# Side-chain swaps in a minibinder against a Pseudomonas HPt domain

A binder at this site faces two kinds of chemistry on one largely helical surface. Flexible methionines and other nonpolar side chains favor burial, while the neighboring glutamates, arginines and hydroxyl groups need either water or a polar partner. The target is a histidine-containing phosphotransfer (HPt) domain-containing protein from Pseudomonas, and the binder is a 91-residue miniprotein. All structures and binding effects described here are computed rather than measured.

Target sequence: MSGLKLIDEAVLERLAAETSNAMLERMINMFVLEAQRRMDAMLGKLAEMDCHGVEDEAHTLKSNAATFGANQLSALARELELACKRLDKERVAQLLPETEETLQETLAVYRQRFNIKQSA

Starting binder: MSKPEEIVEMLKEGYSDEEIFDAVEELAKENSYVQKNPFFIKTLVKLAALTDDEEMKEFAEEVLDEVLKFMENNPEGSKEEFEELLERISQ

The predicted pose of the binder on its target:
């Protein structure tokens, strides 16, 4: 593993300890669904050559991922956001597949640990 | 109206998460339970203030509103009462 954790367990443990496992599970459920929707939106917006749209999605993903301890995903979303701000389309195209791979690894850990609802 | 409702109104008016958390901390000086659970409250404020996902934003606003009203109505509230509130909200 790199120096950044895929998921910071201490963040999850603190949230559960201050609330409940049920509340944490509900928050994670919402994050998992939202994160996948944002990844899909970024891919679509890149296909439309909309770097500003990718930047907006990456900005929110960065913040939400950090909130739930998804530190590798958050770091990639930050790099993606910065590349978009610079209009560096080649860097954005390089980062998006890496971000999607890390997102899928991250979401798989959450799905293994929590009872995650599937979309309708 | 009350401080909790004022804080929820600040969220709707687009105040920064720092401004909203400062207001929550002022309320917390009068409620020991918030002082014991600062990470959860900060998480809710961040979600409500920073996310643009409407479902997540509505969730965070609803939970924050319920928690702040609980604190207003139960200044000496117990951990057990708070856990019961969270269980109802999480259902």

Each round applies swaps to the baseline, the best design so far, and is judged against it.

## Round 1

After F39→S/F40→L, the binder is predicted to bind far more loosely. In the baseline, F39 rests on target V11, R14 and L15, F40 rests on T19, M23 and M27, and both form backbone hydrogen bonds with E18. The variant has no reliable pose. Removing both rings plausibly strips away too much nonpolar surface, although their separate contributions are unresolved. The baseline stays.

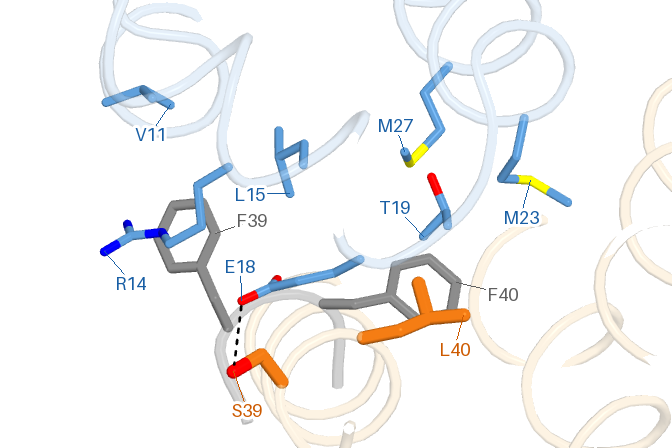
F39→S and F40→L near target V11, R14, L15, E18, T19, M23 and M27, with old side chains gray, new ones orange and target residues blue. Throughout, dashed lines are the polar contacts of just the one model drawn; the text goes by what most predictions agree on, which may be fewer bonds.

## Round 2

The pair L50→H/F59→Y makes the binder a worse predicted partner for the target. L50 only grazes target S63, whereas F59 lies against M23, R26, M27 and M30. The variant cannot be placed with confidence. Both swaps add polarity, and a tyrosine hydroxyl may be costly to bury among methionines, but either could be responsible. Neither is kept.

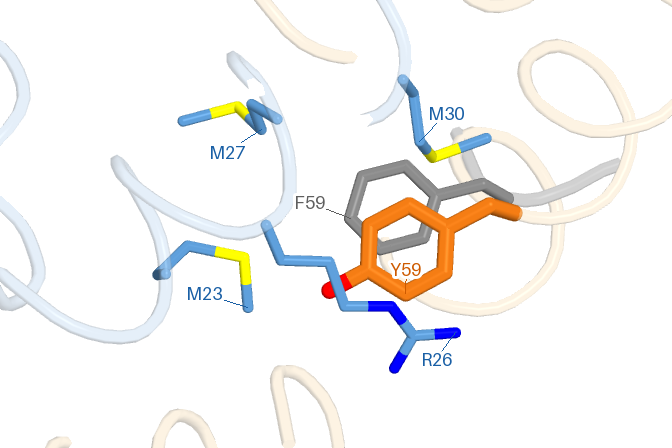
F59→Y, laid onto the baseline pose, with target M23, R26, M27 and M30.

## Round 3

Following T43→D/I89→D, the modelled complex is much less stable. Baseline T43 contacts target L15 and T67, while I89 contacts M23 and shares a backbone hydrogen bond with R26. No trustworthy pose emerges for the variant. Each swap brings a carboxylate to a partly nonpolar surface, where shedding water is probably expensive. The pair is discarded.

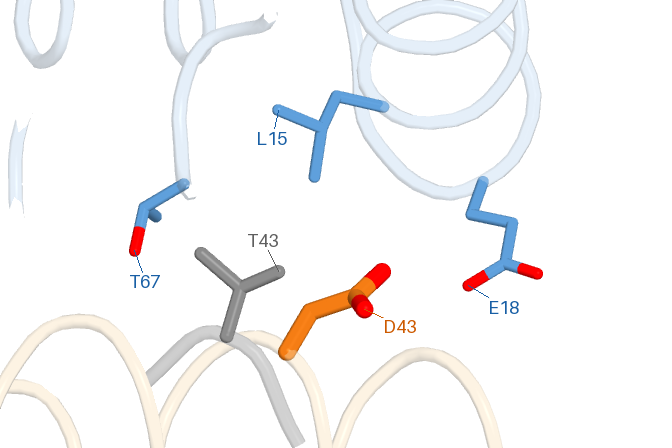
T43→D, superposed on the baseline pose, with target L15, E18 and T67.

## Round 4

After P38→K/I89→L, the binder is expected to bind more tightly. P38 brushes target R14 and E18, and K38 brushes only E18. L89 loses the packing on M23 and the backbone bond to R26 made by isoleucine, while binder V63 gains contact with M23. These changes do not readily explain the gain. Lysine may suit the nearby acidic E18, and both new residues favor helices, but neither effect is isolated. Both swaps enter the baseline.

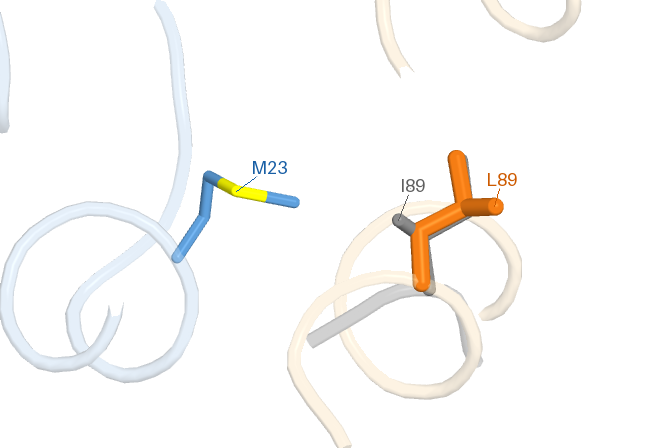
I89→L beside target M23.

## Round 5

The pair L50→F/E87→D improves predicted binding. Where L50 merely skims target T60 and S63, F50 settles against S63. E87 has no persistent target contact, but the shorter D87 hydrogen-bonds to S20, which binder E83 now also touches. A broader ring and a better-placed carboxylate are both plausible contributors. Both are carried forward.

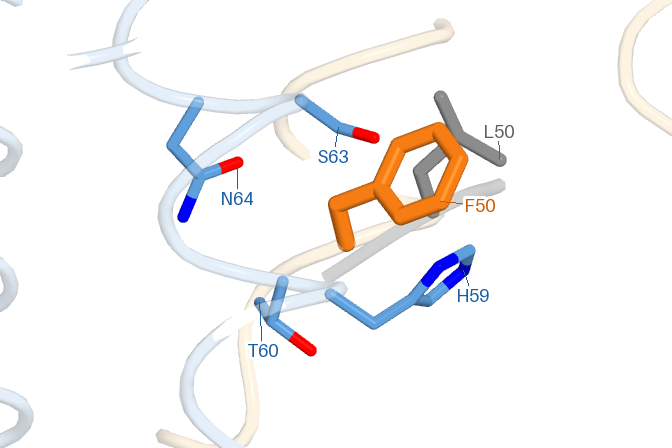
L50→F with target H59, T60, S63 and N64.

## Round 6

Following F40→Y, the computed complex is less stable. Y40 retains the backbone bond to target E18 and the packing on E18, T19 and M27. It adds a hydrogen bond to T19 but loses M23. This single swap suggests that close nonpolar contact with the methionines is worth more here than an extra polar bond. F40 is retained.

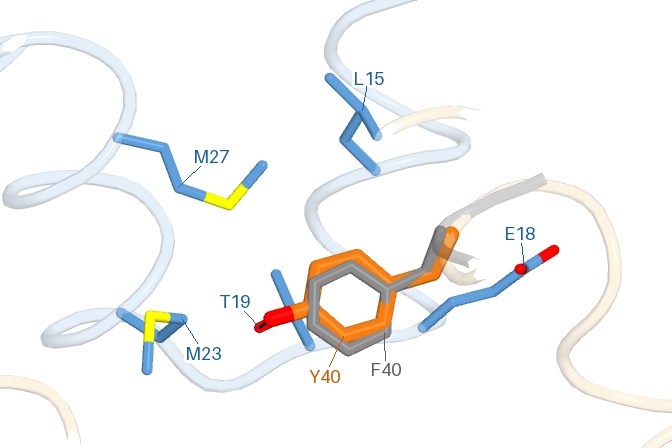
F40→Y with target L15, E18, T19, M23 and M27.

## Round 7

After F39→W/M56→W, predicted binding is much weaker. W39 lies on target R14, L15 and E18, without the V11 contact or the backbone bond to E18 of F39. W56 keeps M30 but exchanges E34 for R26, N29 and L33.

Elsewhere, binder K46 gains hydrogen bonds to target S63 and T67, and L47 reaches M27. However, binder F40, T43 and F50 lose their packing on E18, L15 and S63, respectively. The bulky indoles appear to shift the interface rather than fill it. The baseline is unchanged.

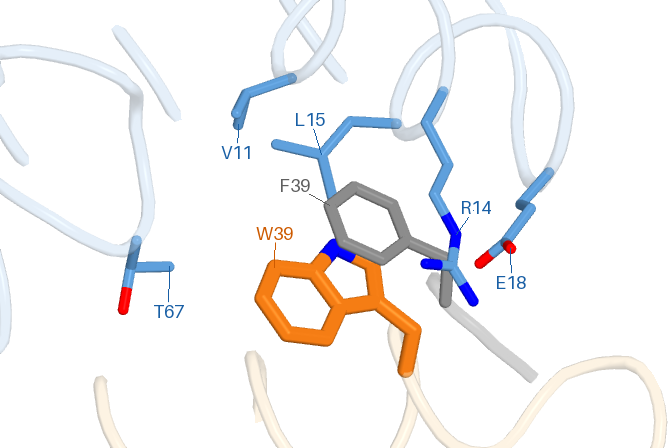
F39→W with target V11, R14, L15, E18 and T67.

## Round 8

The pair K36→L/Q91→I makes predicted binding far worse. Both original residues are peripheral, with K36 just reaching target E18 and Q91 just reaching R26. The variant's pose is too uncertain to interpret, and such faint contacts do not account for so large a drop. One possibility is that nonpolar side chains are poorly suited to these charged edges. Neither swap is adopted.

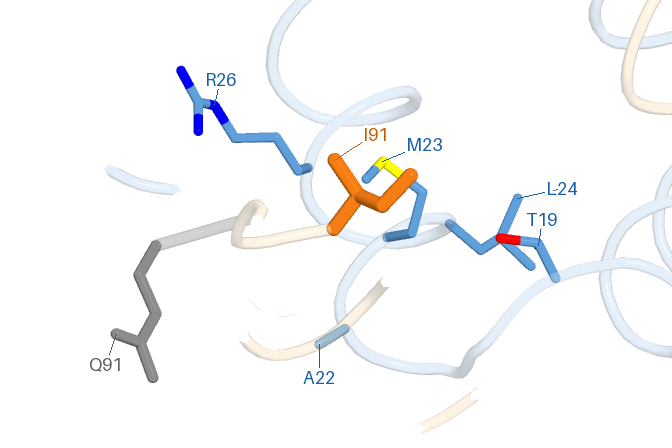
Q91→I, laid onto the baseline pose, with target T19, A22, M23, L24 and R26.

## Round 9

Following T43→A, the complex is predicted to be more stable. T43 presses on target L15, M27 and T67, whereas A43 touches these and F68 only lightly. Its neighbors gain contacts: binder K46 hydrogen-bonds to S63, L47 packs against M27, and F50 reaches T60. A small, helix-favoring residue probably lets the binder's third helix seat more closely, a reading also consistent with the aspartate result in round 3. A43 joins the baseline.

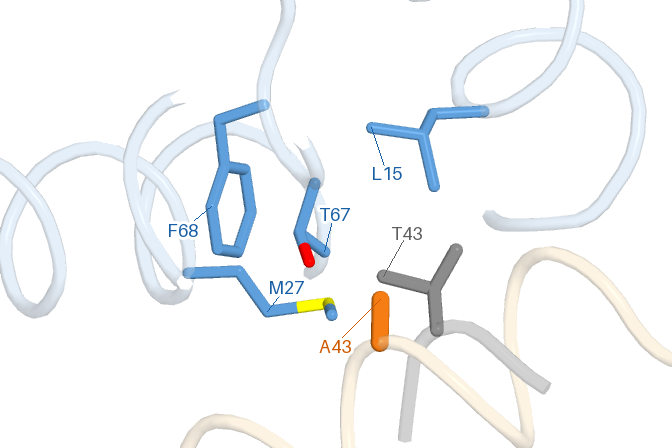
T43→A with target L15, M27, T67 and F68.

## Round 10

After N37→L, the binder is predicted to bind far more loosely. Both side chains lie against target E18, so the local contact list does not explain the loss. Farther away, binder K79 loses its hydrogen bond to the backbone of target A17, and binder E83 and L86 leave S20. Leucine is close to asparagine in size but cannot hydrogen-bond through its side chain, which may matter beside a glutamate. The swap is dropped.

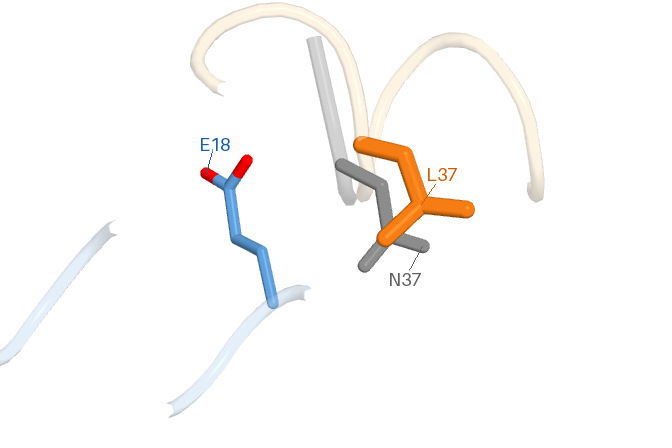
N37→L beside target E18.

## Round 11

The pair K36→I/F40→L makes the binder a much poorer predicted partner. I36, like K36, is marginal to target E18. L40 preserves the backbone bond to E18 and the packing on E18 and T19, but no longer covers M23 or M27. Binder N37, L44 and E83 also lose their packing on E18, M27 and S20, respectively.

Leucine seems too short to reach the methionines. This is also a second large decline involving a nonpolar replacement for K36, so the blame cannot be assigned to position 40 alone. The baseline stands.

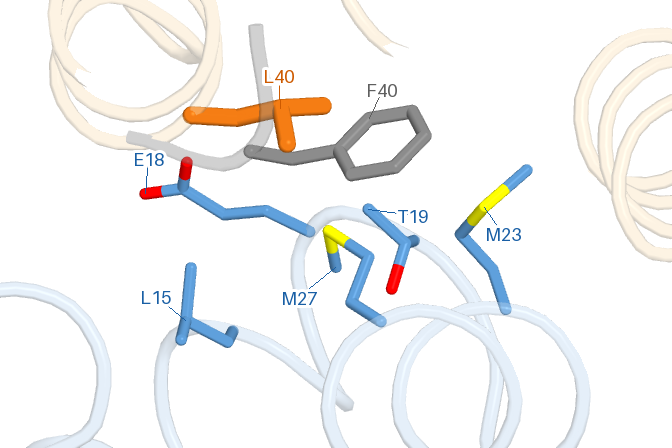
F40→L with target L15, E18, T19, M23 and M27.

## Round 12

Following D52→T, the modelled complex is about equally stable. D52, in a binder loop, forms a salt bridge with target R38 but also sits near the like charge of E34. T52 makes only glancing contact with E34, R37 and R38. Removing an attraction and a repulsion together may leave little net change. D52 remains.

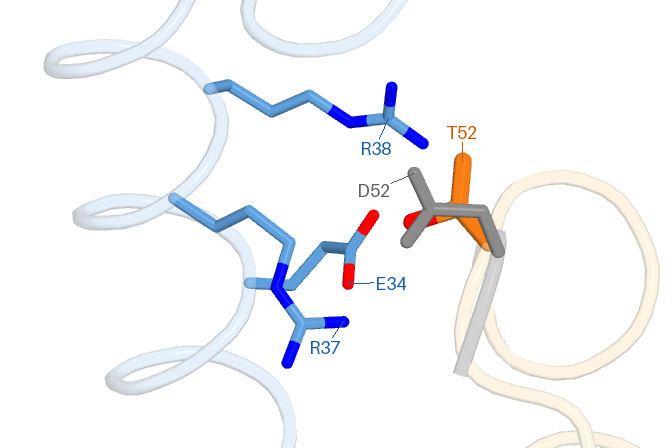
D52→T with target E34, R37 and R38.

## Round 13

After N37→H/K46→N, predicted binding is tighter. H37 rests on target E18, as asparagine does, and remains polar, unlike the leucine of round 10. N46 keeps the hydrogen bond to S63 and the packing on T67, and adds a hydrogen bond to N64. A short amide that both donates and accepts plausibly suits this neutral polar patch.

Binder D17 now hydrogen-bonds to target S63, K38 forms a backbone bond with E18, and A43 meets F68. The K79 bond to target A17 and the E83 contact with S20 disappear, which suggests that their loss alone does not explain round 10. The swaps share the credit and both enter the baseline.

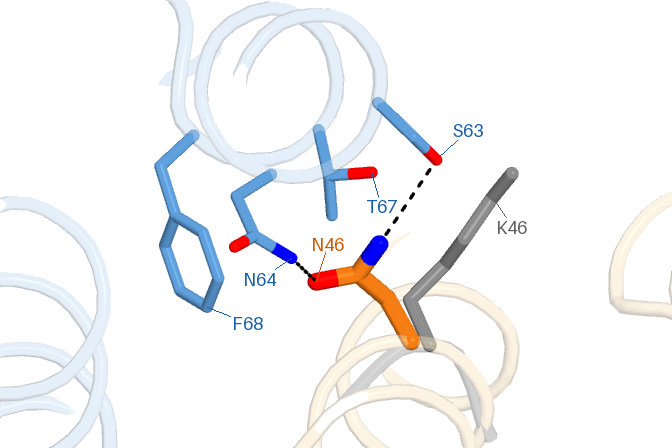
K46→N with target S63, N64, T67 and F68.

## Round 14

The pair D17→S/F40→K weakens predicted binding. Binder S17 loses the hydrogen bond to target S63. K40 bonds to T19 and the backbone of A17, but gives up M23, M27 and the backbone bond to E18.

New polar contacts join binder E18 to target H59, binder K36 to target E18, and binder N46 to the S63 backbone. Meanwhile, binder K38 and F39 lose their backbone bonds to target E18, and N46 loses its bond to N64. As with tyrosine, polar gains seem not to repay lost methionine contact, although D17→S may contribute. Neither swap is kept.

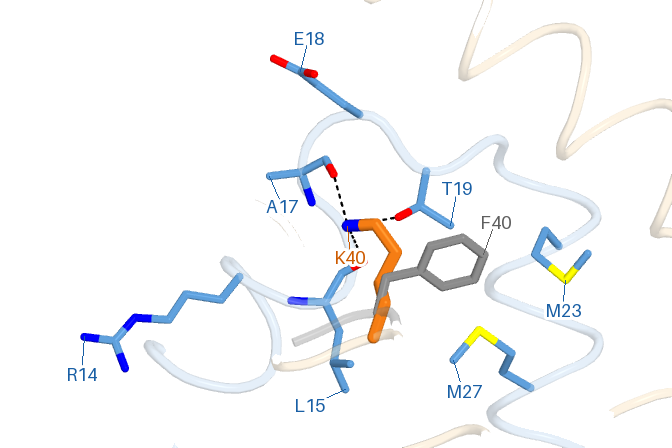
F40→K with target R14, L15, A17, E18, T19, M23 and M27.

## Round 15

Following F59→R/S90→F, the computed complex is far less stable. F59 covers target M23, R26 and M30, whereas R59 finds no lasting contact. F90 keeps M23 and the backbone bond to R26 but loses A22. Binder D17 gains a bond to H59 and N46 packs on N64, yet L44 and L47 both leave M27, and F40 loses its packing on E18. Arginine is probably ill matched to methionines and a like-charged R26, though the added bulk at position 90 may also matter. The baseline is retained.

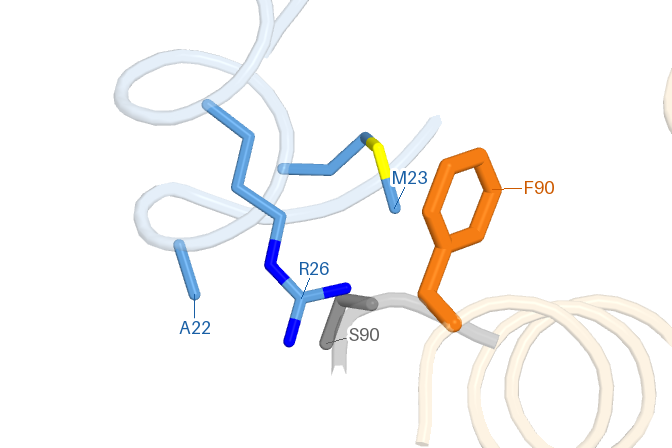
S90→F with target A22, M23 and R26.

## Round 16

After A43→T/L44→G, the binder is expected to bind far more loosely. T43 adds packing on target L15 and T67 to that on F68, while G44 loses the M27 contact of leucine. Binder H37, N46 and F50 gain contacts with E18, T67 and N64, respectively, but D17 loses its bond to S63, and K38 and F39 lose their backbone bonds to E18. Threonine reverses the gain of round 9, and glycine probably leaves a cavity and loosens the helix. The pair is rejected.

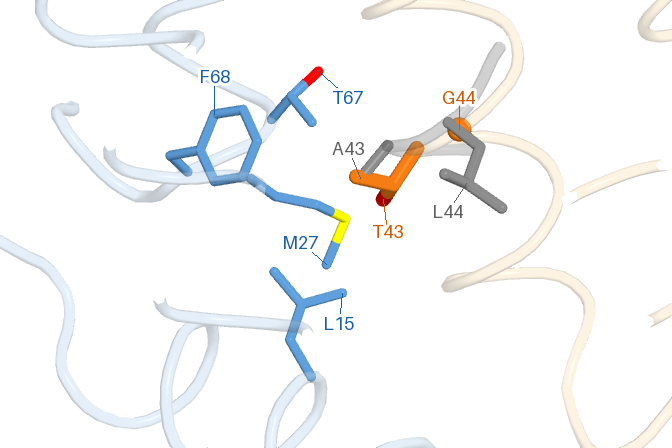
A43→T and L44→G with target L15, M27, T67 and F68.

## Final design and target preferences

The best design is that of round 13, carrying N37→H/P38→K/T43→A/K46→N/L50→F/E87→D/I89→L. It is predicted to bind far better than the starting binder, and its interface is modelled with confidence.

Final binder: MSKPEEIVEMLKEGYSDEEIFDAVEELAKENSYVQKHKFFIKALVNLAAFTDDEEMKEFAEEVLDEVLKFMENNPEGSKEEFEELLDRLSQ

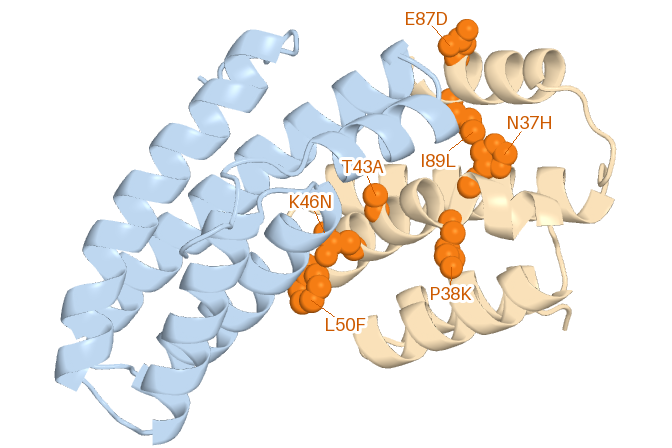
The final complex, with the target pale blue, the binder pale orange and side chains that differ from the start shown as orange spheres.

The predictions favor a nonpolar cover over target M23, M27 and M30, supplied by binder F40, L44, L47, M56, F59 and V63. Phenylalanine is best supported at position 40, where every alternative appears in a poorer design and tyrosine is unfavorable by itself. The case for F39, on target V11 and R14, and for F59 rests on paired swaps. Position 43, facing target F68, prefers a small alanine.

Around this core, the favored design keeps polar residues at binder positions 36 to 38, near target E18, which also makes backbone bonds with binder residues 38 to 40. Short polar side chains meet the target's neutral polar groups: D17 with S63, N46 with S63 and N64, and D87 with S20. F50 lies across target H59, T60 and S63. Binder D52 and D53 pair with target R38 and R37, although the charge at position 52 appears dispensable.

The predictions argue against polar or charged groups on the methionine patch, paired tryptophans at positions 39 and 56, and aliphatic replacements at positions 36 and 37. Added hydrogen bonds are not expected to help when they come at the cost of methionine packing.